A flat patch of β-strand is an awkward thing to hold. Its small, greasy side chains offer little to grip, its edges expose backbone groups that want hydrogen bonds, and the loops around it carry charges of both signs. A binder has to cover the grease, satisfy the polar rim and avoid burying a charge where nothing answers it. The target here, an integron protein from Lysobacter, poses exactly this problem, and the binder that meets it is a 79-residue bundle of helices. Both the structures and the effects on binding described below are computed, by modelling and by scoring the interface; none is measured in an experiment.

Target sequence: MASKIATWMAVVALSTLPSLLPAQSRRSVSVGGSVEADACGAVGKVKGLKARGALAVRSGPGRTFASVDELRNGQVVYVCDASKDGTWLGVVYARGNENGGVTSPIAKKQPYSGNCKQGWVHLGWVEIVAG
Starting binder sequence: NSDEEIIKFLKKLLKKAKKMAAAAAAAGDGDAARRLRRRFRRFRRFLLSLFNKLIDNYPPISDEIEKLKKELLEIEDDD

Folding the sequences together gives this model.
């Protein structure tokens, strides 16, 4: 009687799994959407930082987005957008007194494409000072 | 980012909106009053969008935010 010899071969398949997490891409600040109203709905001022503290301006709405600039207490920003969860404000701002073209109407809601800076800041560090 | 911080932020915004509406009402019916009402409507539209986002994303405080939103909508707008 011949006995069967069982040969067990383990096949290891190397596969690349797709990422289960969404990529943290840059998010432009949206402005406009009315022919009657200024392109941004509010003016804010940075507040509440420690004396030498700085507020990160991020490339998108969240702490996982890269910091691309810093603001300090008293700096003025135009508040134009908000994240889906509502806690990140999309802002347009300048180093000087420029308004970035957002104090006049822009009829179509669109990504900000002017010469001022833009980015996202957490609402906890912003006081809204004008509509 | 605490629920209390969100509510405090929204209450300050609502107070600002009430002051803007009062200023527009006090300015009468001329061109200055029309400008103030347009600024108020812009600000209210921004606030409504923000309130709705927070309601959708913060269930434990959504009822309190809805109350604040109702106060915002009750501010008279003559246009």
């Amino acid at each position: 009687m011949a006995s069967k010899i069982a040969t067990w071969m383990a096949v290891v398949a190397l596969s690349t799994l797709p990422s289960l997490l969404p990529a943290q891409s840059r998010r432009s600040v949206s402005v406009g959407g009315s022919v009657e109203a200024d392109a941004c709905g509010a003016v804010g001022k940075v507040k509440g930082l420690k004396a030498r503290g700085a507020l990160a301006v991020r490339s998108g709405p969240g702490r996982t987005f890269a910091s691309v600039d810093e603001l300090r207490n008293g700096q003025v920003v135009y508040v134009c957008d908000a994240s889906k969860d509502g806690t990140w404000l999309g802002v347009v701002y300048a180093r000087g007194n420029e308004n970035g073209g957002v104090t006049s109407p822009i009829a179509k809601k669109q990504p900000y494409s002017g010469n001022c800076k833009q980015g996202w800041v957490h609402l906890g560090w912003v006081e809204i000072v004008a509509g | 980012n605490s629920d209390e911080e969100i509510i405090k932020f929204l209450k300050k915004l609502l107070k600002k909106a009430k002051k803007m509406a009062a200023a527009a009402a006090a300015a009468g019916d001329g061109d200055a009053a029309r400008r103030l009402r347009r600024r108020f409507r812009r600000f209210r539209r921004f606030l409504l969008s923000l309130f709705n986002k927070l309601i959708d994303n913060y269930p434990p405080i959504s009822d309190e935010i809805e109350k604040l939103k109702k106060e915002l909508l009750e501010i008279e707008d003559d246009d």

On the target, the greasy surface comes from strand residues such as A42, V79, A82, L89, I128 and V129, with L123 in a loop beside them. Around it lie the acidic E36, D38 and D85, the basic K84, and the flexible glycines G86 and G131. The binder covers this surface with two helices. From helix 1, F9 and L13 reach I128, and K16 hydrogen-bonds to the backbone of V129. From helix 2, F43 and F46 cover A42, R42 forms a salt bridge with D38, and L50, K53 and L54 lie along G86. In the loop that follows, Y58 touches D85 and T87. This design is the first running best. Each mutant below changes one or two binder residues in the running best of the moment and is compared with it.

Consider Y58L, which is predicted to leave binding about the same. Binder residue Y58 sits in the loop after helix 2, against the target's D85 and T87. L58 makes no steady contact with the target, and I6 in helix 1 also lets go of T87. Leucine gives up both the aromatic ring and the hydroxyl, and the two losses may roughly offset each other. The running best keeps Y58.

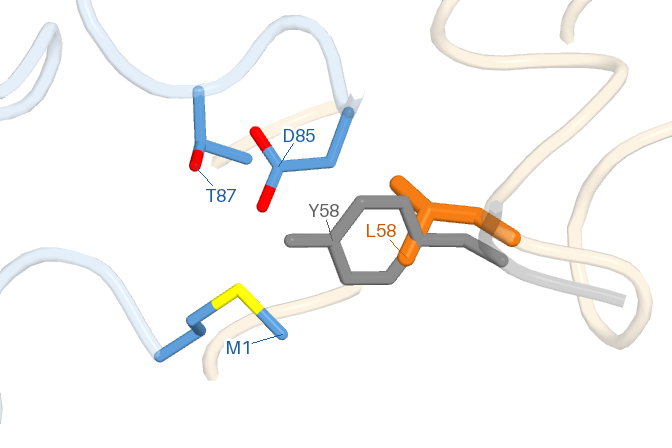
Y58L beside target residues D85 and T87, with the old side chain in gray, the new one in orange and the target in blue. In every panel, a dashed line is a polar contact in that particular model; a bond that most other predictions lack is treated as absent in the text.

For the L50K mutant, the interface with the target is predicted to bind far worse. L50, in helix 2, rests on the target's G86, with the greasy A82 and L89 nearby. The model finds no trustworthy placement for K50, so its new contacts cannot be read. A plausible reason is that lysine brings a positive charge to a spot where leucine offers only grease. The substitution is dropped.

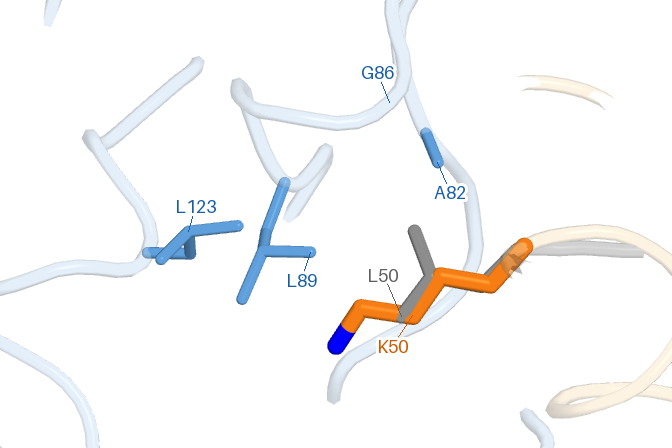
L50K, laid onto the earlier design's pose, near target residues A82, G86, L89 and L123.

Y58F likely favors complex formation, with a plain predicted gain. This substitution returns to the loop position beside D85 and T87. F58 keeps the contact with T87 but gives up the one with D85, and I6 again loses T87. Phenylalanine keeps the ring and drops only the hydroxyl, so the inference is that the ring is worth having here while the polar group is not. That also fits Y58L, where both disappear and little changes. F58 enters the running best.

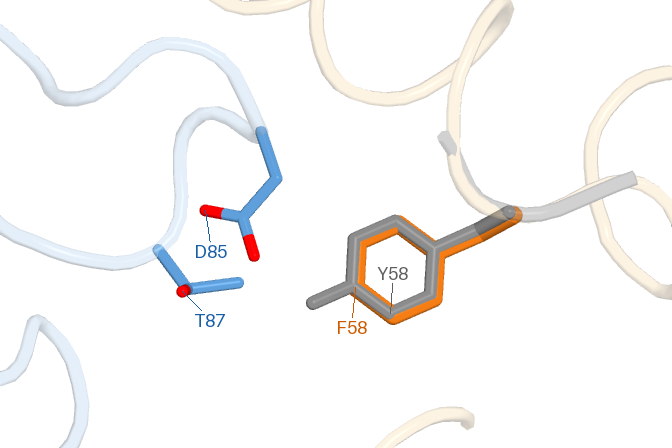
Y58F beside target residues D85 and T87.

Consider F46R together with F58M, a pair predicted to worsen binding greatly. F46, in helix 2, covers the target's A42 and V79, while F58 touches T87 from the loop. Neither new side chain settles into a pose that can be relied on. Arginine puts a charge where a ring met two greasy residues, which may well hurt, but the F58M substitution came along with it and the loss cannot be divided between them. Both phenylalanines stay.

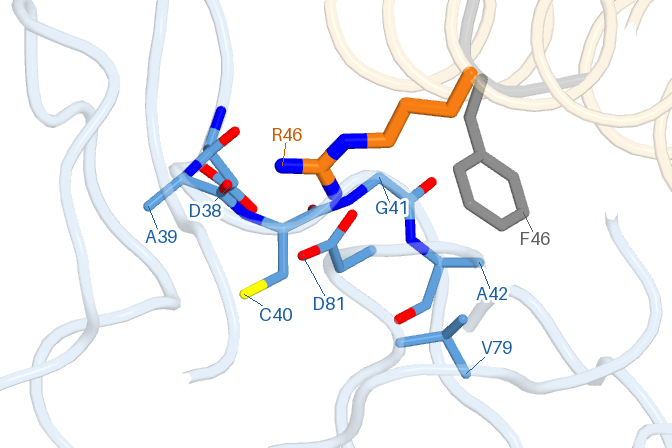
F46R, laid onto the earlier design's pose, near target residues G41, A42 and V79.

For the K53P mutant, the interface is predicted to bind worse. K53, in helix 2, touches the target's A82 and G86 and hydrogen-bonds to the backbone of S83. P53 has only D85 for company, and the hydrogen bond is gone. Nearby, R42 loses G41 and L50 loses G86. Proline fits poorly inside a helix, and a disturbed helix could explain why neighbors suffer too. K53 remains in the running best.

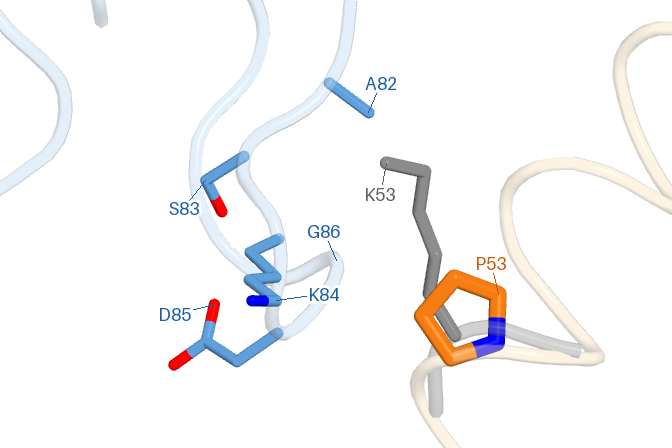
K53P near target residues A82, S83, D85 and G86.

L50I likely favors complex formation, again by a plain predicted margin. The position is the one beside G86 where lysine was tried. I50 makes only light contact with A82 and G86, so the local picture does not account for the gain. Elsewhere, I6 regains T87, and R42 leaves G41 to pack against E36 and hydrogen-bond to its backbone. What can be said is that isoleucine, unlike lysine, keeps the side chain greasy and uncharged. I50 joins F58 in the running best.

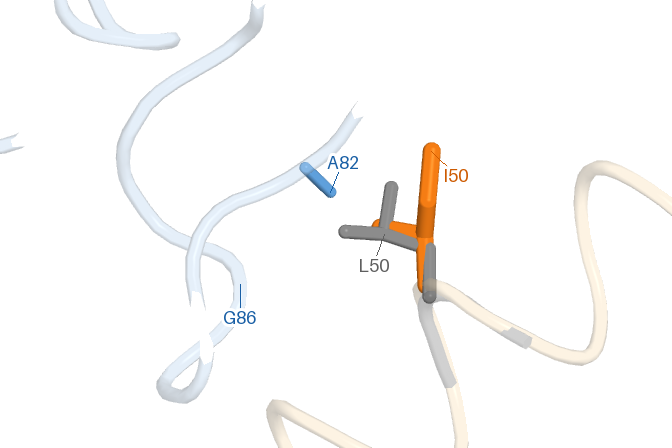
L50I beside target residues A82 and G86.

Consider R39N together with F46H, a pair predicted to worsen binding greatly. Both residues are in helix 2. R39 hydrogen-bonds to the backbone of the target's G131, and F46 covers G41, A42, V79 and C80. The model gives no dependable position for either replacement. Asparagine is shorter than arginine and histidine more polar than phenylalanine, so either could be at fault, and this mutant does not say which. The running best stands.

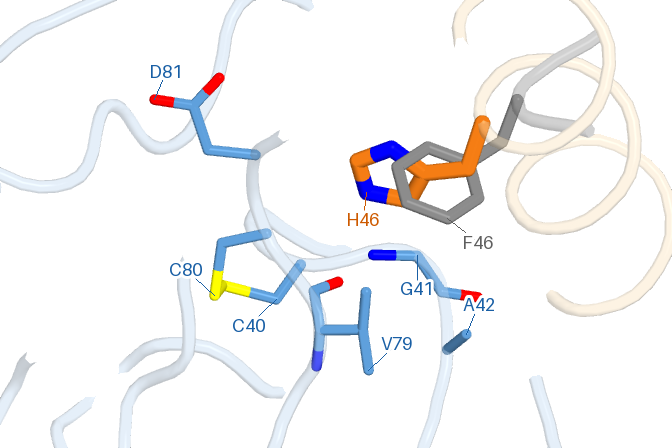
F46H near target residues G41, A42, V79 and C80.

For the F43Y mutant, the interface is predicted to bind worse. F43, in helix 2, packs against the target's A42, I128 and G131, and Y43 touches the same three. The difference on the residue itself is one hydroxyl, which probably sits badly among mostly greasy neighbors. R42 shifts as well, giving up E36 and returning to G41. F43 is kept.

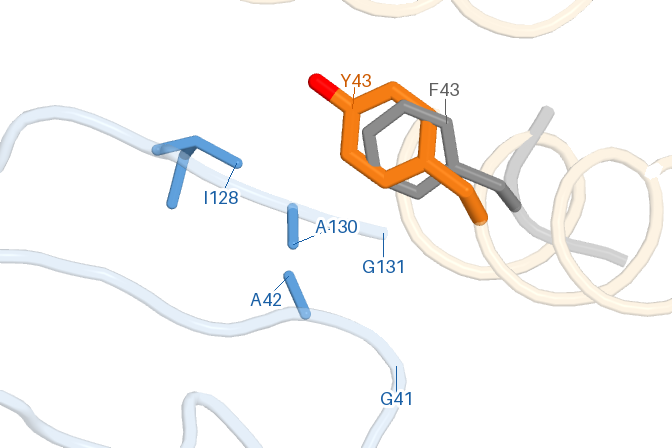
F43Y near target residues A42, I128 and G131.

F9L likely disfavors complex formation, and the predicted loss is large. F9, in helix 1, lies against the target's L89, L123 and I128, three greasy residues at once. L9 has no pose worth reading. Leucine is greasy too, so the likely cost is in size and shape: it is smaller than phenylalanine and has no flat ring to spread over the three. F9 stays.

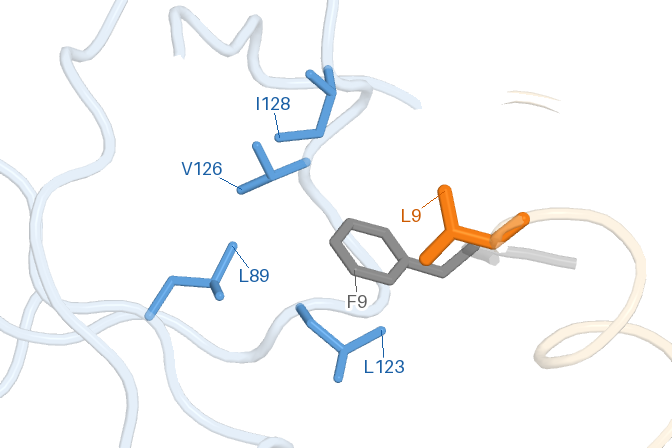
F9L near target residues L89, L123 and I128.

Consider E5D together with L13A, a pair predicted to improve binding plainly. Both residues are in helix 1. E5 only brushes H122, L123 and G124, whereas D5 packs against G124. L13 and A13 alike rest on I128. Around them, I6 gains L123 and I50 gains firmer contact with A82, and K12 is no longer close to the like-charged K47. Against that, K16 loses its hydrogen bond to the backbone of V129, and R42 loses the one to E36. Both substitutions shorten a side chain, which may let the helix fit more closely, but their shares cannot be separated. D5 and A13 enter the running best together.

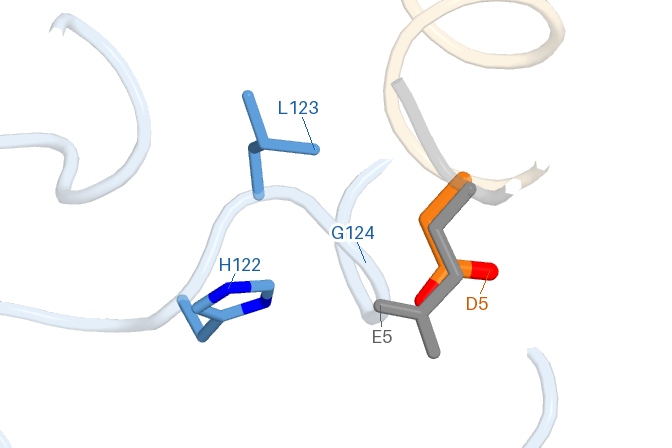
E5D near target residues H122, L123 and G124.

For the mutant carrying S2L and K12S, the interface is predicted to bind no differently. S2, at the start of helix 1, touches nothing steadily, and L2 only grazes T87 and H122. K12 packs against the target's E127; S12 does too, and adds a hydrogen bond to the backbone of I128. That bond may make up for losing a positive charge beside an acidic residue. The running best is unchanged.

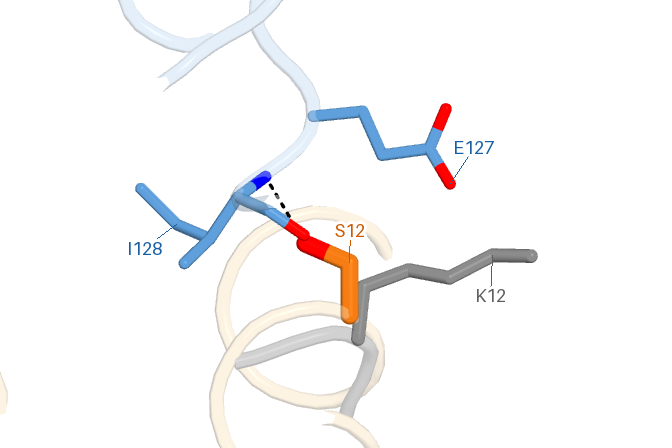
K12S beside target residues E127 and I128.

L54N likely leaves complex formation unaffected, by prediction. L54, in helix 2, packs against the target's G86 and L123. N54 stays on G86 and hydrogen-bonds to its backbone, but gives up L123. A greasy contact appears to be traded for a polar one of similar worth. L54 is retained.

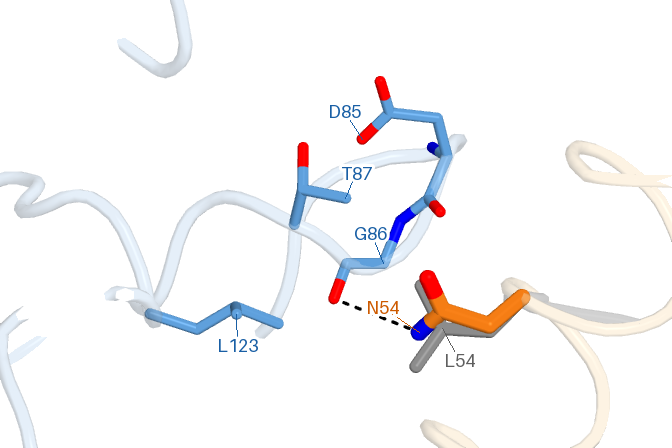
L54N near target residues G86 and L123.

Consider K16V, which is predicted to leave binding about the same. K16, in helix 1, packs against the target's V129, while V16 reaches I128, V129 and A130. F43, however, loses A130. Valine suits these greasy neighbors, yet the added contact seems to be balanced by what is lost nearby. K16 stays.

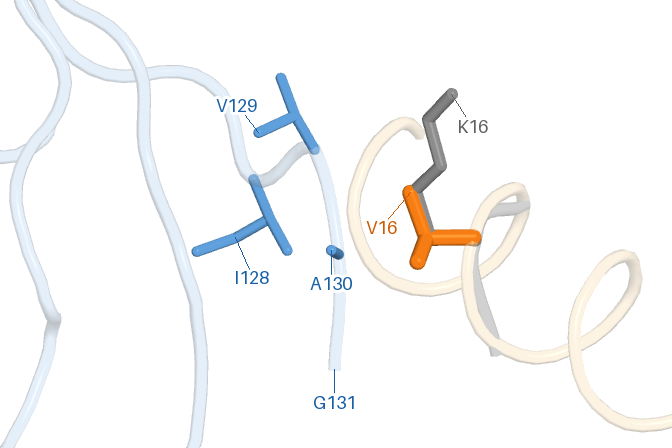
K16V near target residues I128, V129 and A130.

For the mutant carrying D31G and K67E, the interface is predicted to bind no differently. D31 is in helix 2 and K67 in helix 3, and neither the old nor the new side chains touch the target steadily. With no contact to alter, a flat result is unsurprising. Neither substitution is carried forward.

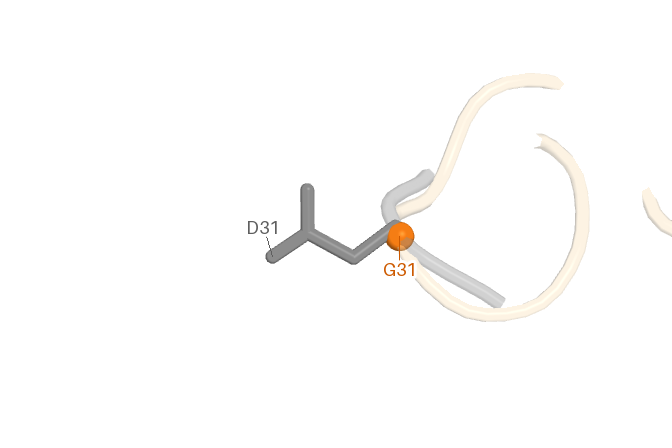
D31G, at a position with no target residue close enough to be drawn.

K16V together with A24I likely leaves complex formation unaffected, by prediction. V16 again spreads over I128, V129 and A130, while position 24, also in helix 1, is clear of the target with either residue. K12 loses E127 and F43 loses A130, which may cancel what V16 adds. The running best holds.

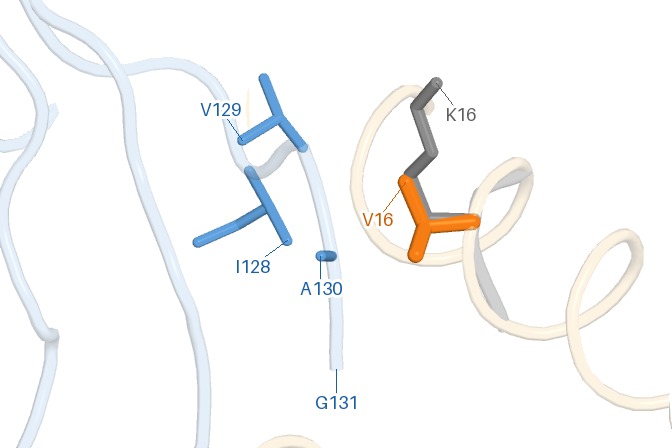
K16V, from the mutant that also carries A24I, near target residues I128, V129 and A130.

Consider I6K together with K53F, a pair predicted to worsen binding greatly. I6, in helix 1, packs against the target's L123. K53, in helix 2, hydrogen-bonds to the backbone of A82 and S83 and lies along K84 and G86. Neither replacement can be placed with confidence. The pair puts a charge where grease met grease and removes a hydrogen-bonding group from a polar edge; either could be costly, and the two are not tested apart. Both original residues stay.

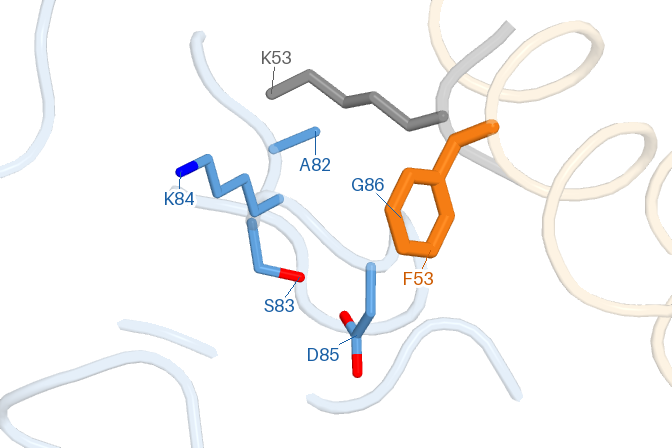
K53F, laid onto the earlier design's pose, near target residues A82, S83, K84 and G86.

The overall best is therefore the starting design with E5D, L13A, L50I and Y58F, and its predicted binding is far better than the start's.

Final binder sequence: NSDEDIIKFLKKALKKAKKMAAAAAAAGDGDAARRLRRRFRRFRRFLLSIFNKLIDNFPPISDEIEKLKKELLEIEDDD

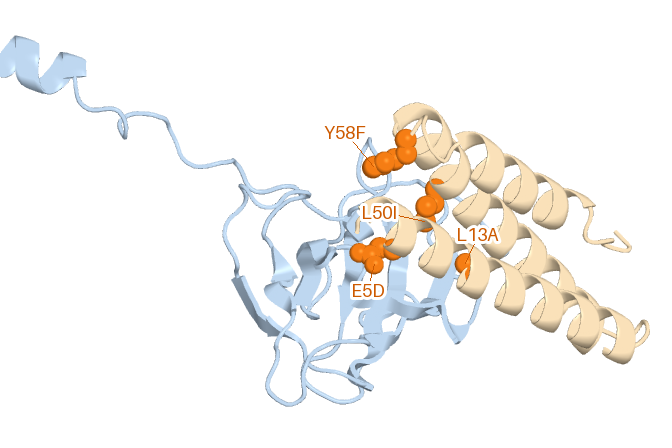
The whole final complex, with the target in pale blue, the binder in pale orange and the changed side chains as orange spheres.

What the predictions favor is a greasy, aromatic core with a polar rim. F9 is the clearest case: it covers L89, L123 and I128, and even leucine is a poor stand-in. F43 should stay free of a hydroxyl against A42 and I128. F46, over A42 and V79, probably needs to remain aromatic and greasy, though both of its replacements came with a second substitution. Position 50 wants an uncharged, greasy side chain, with isoleucine preferred to leucine and lysine to be avoided. Position 58, by T87, does best with a plain ring.

At the rim, K53 reaches the backbone of A82 and S83, and proline is a poor choice there; phenylalanine is doubtful, having been tried only alongside I6K. R39, which hydrogen-bonds to the backbone of G131, also looks worth keeping, with the same kind of doubt. Short side chains at 5 and 13 are favored as a pair. Positions 12, 16 and 54 tolerate the polar or greasy swaps tried, so they offer room to adjust other properties, while changes at 24, 31 and 67, away from the target, give no sign of helping.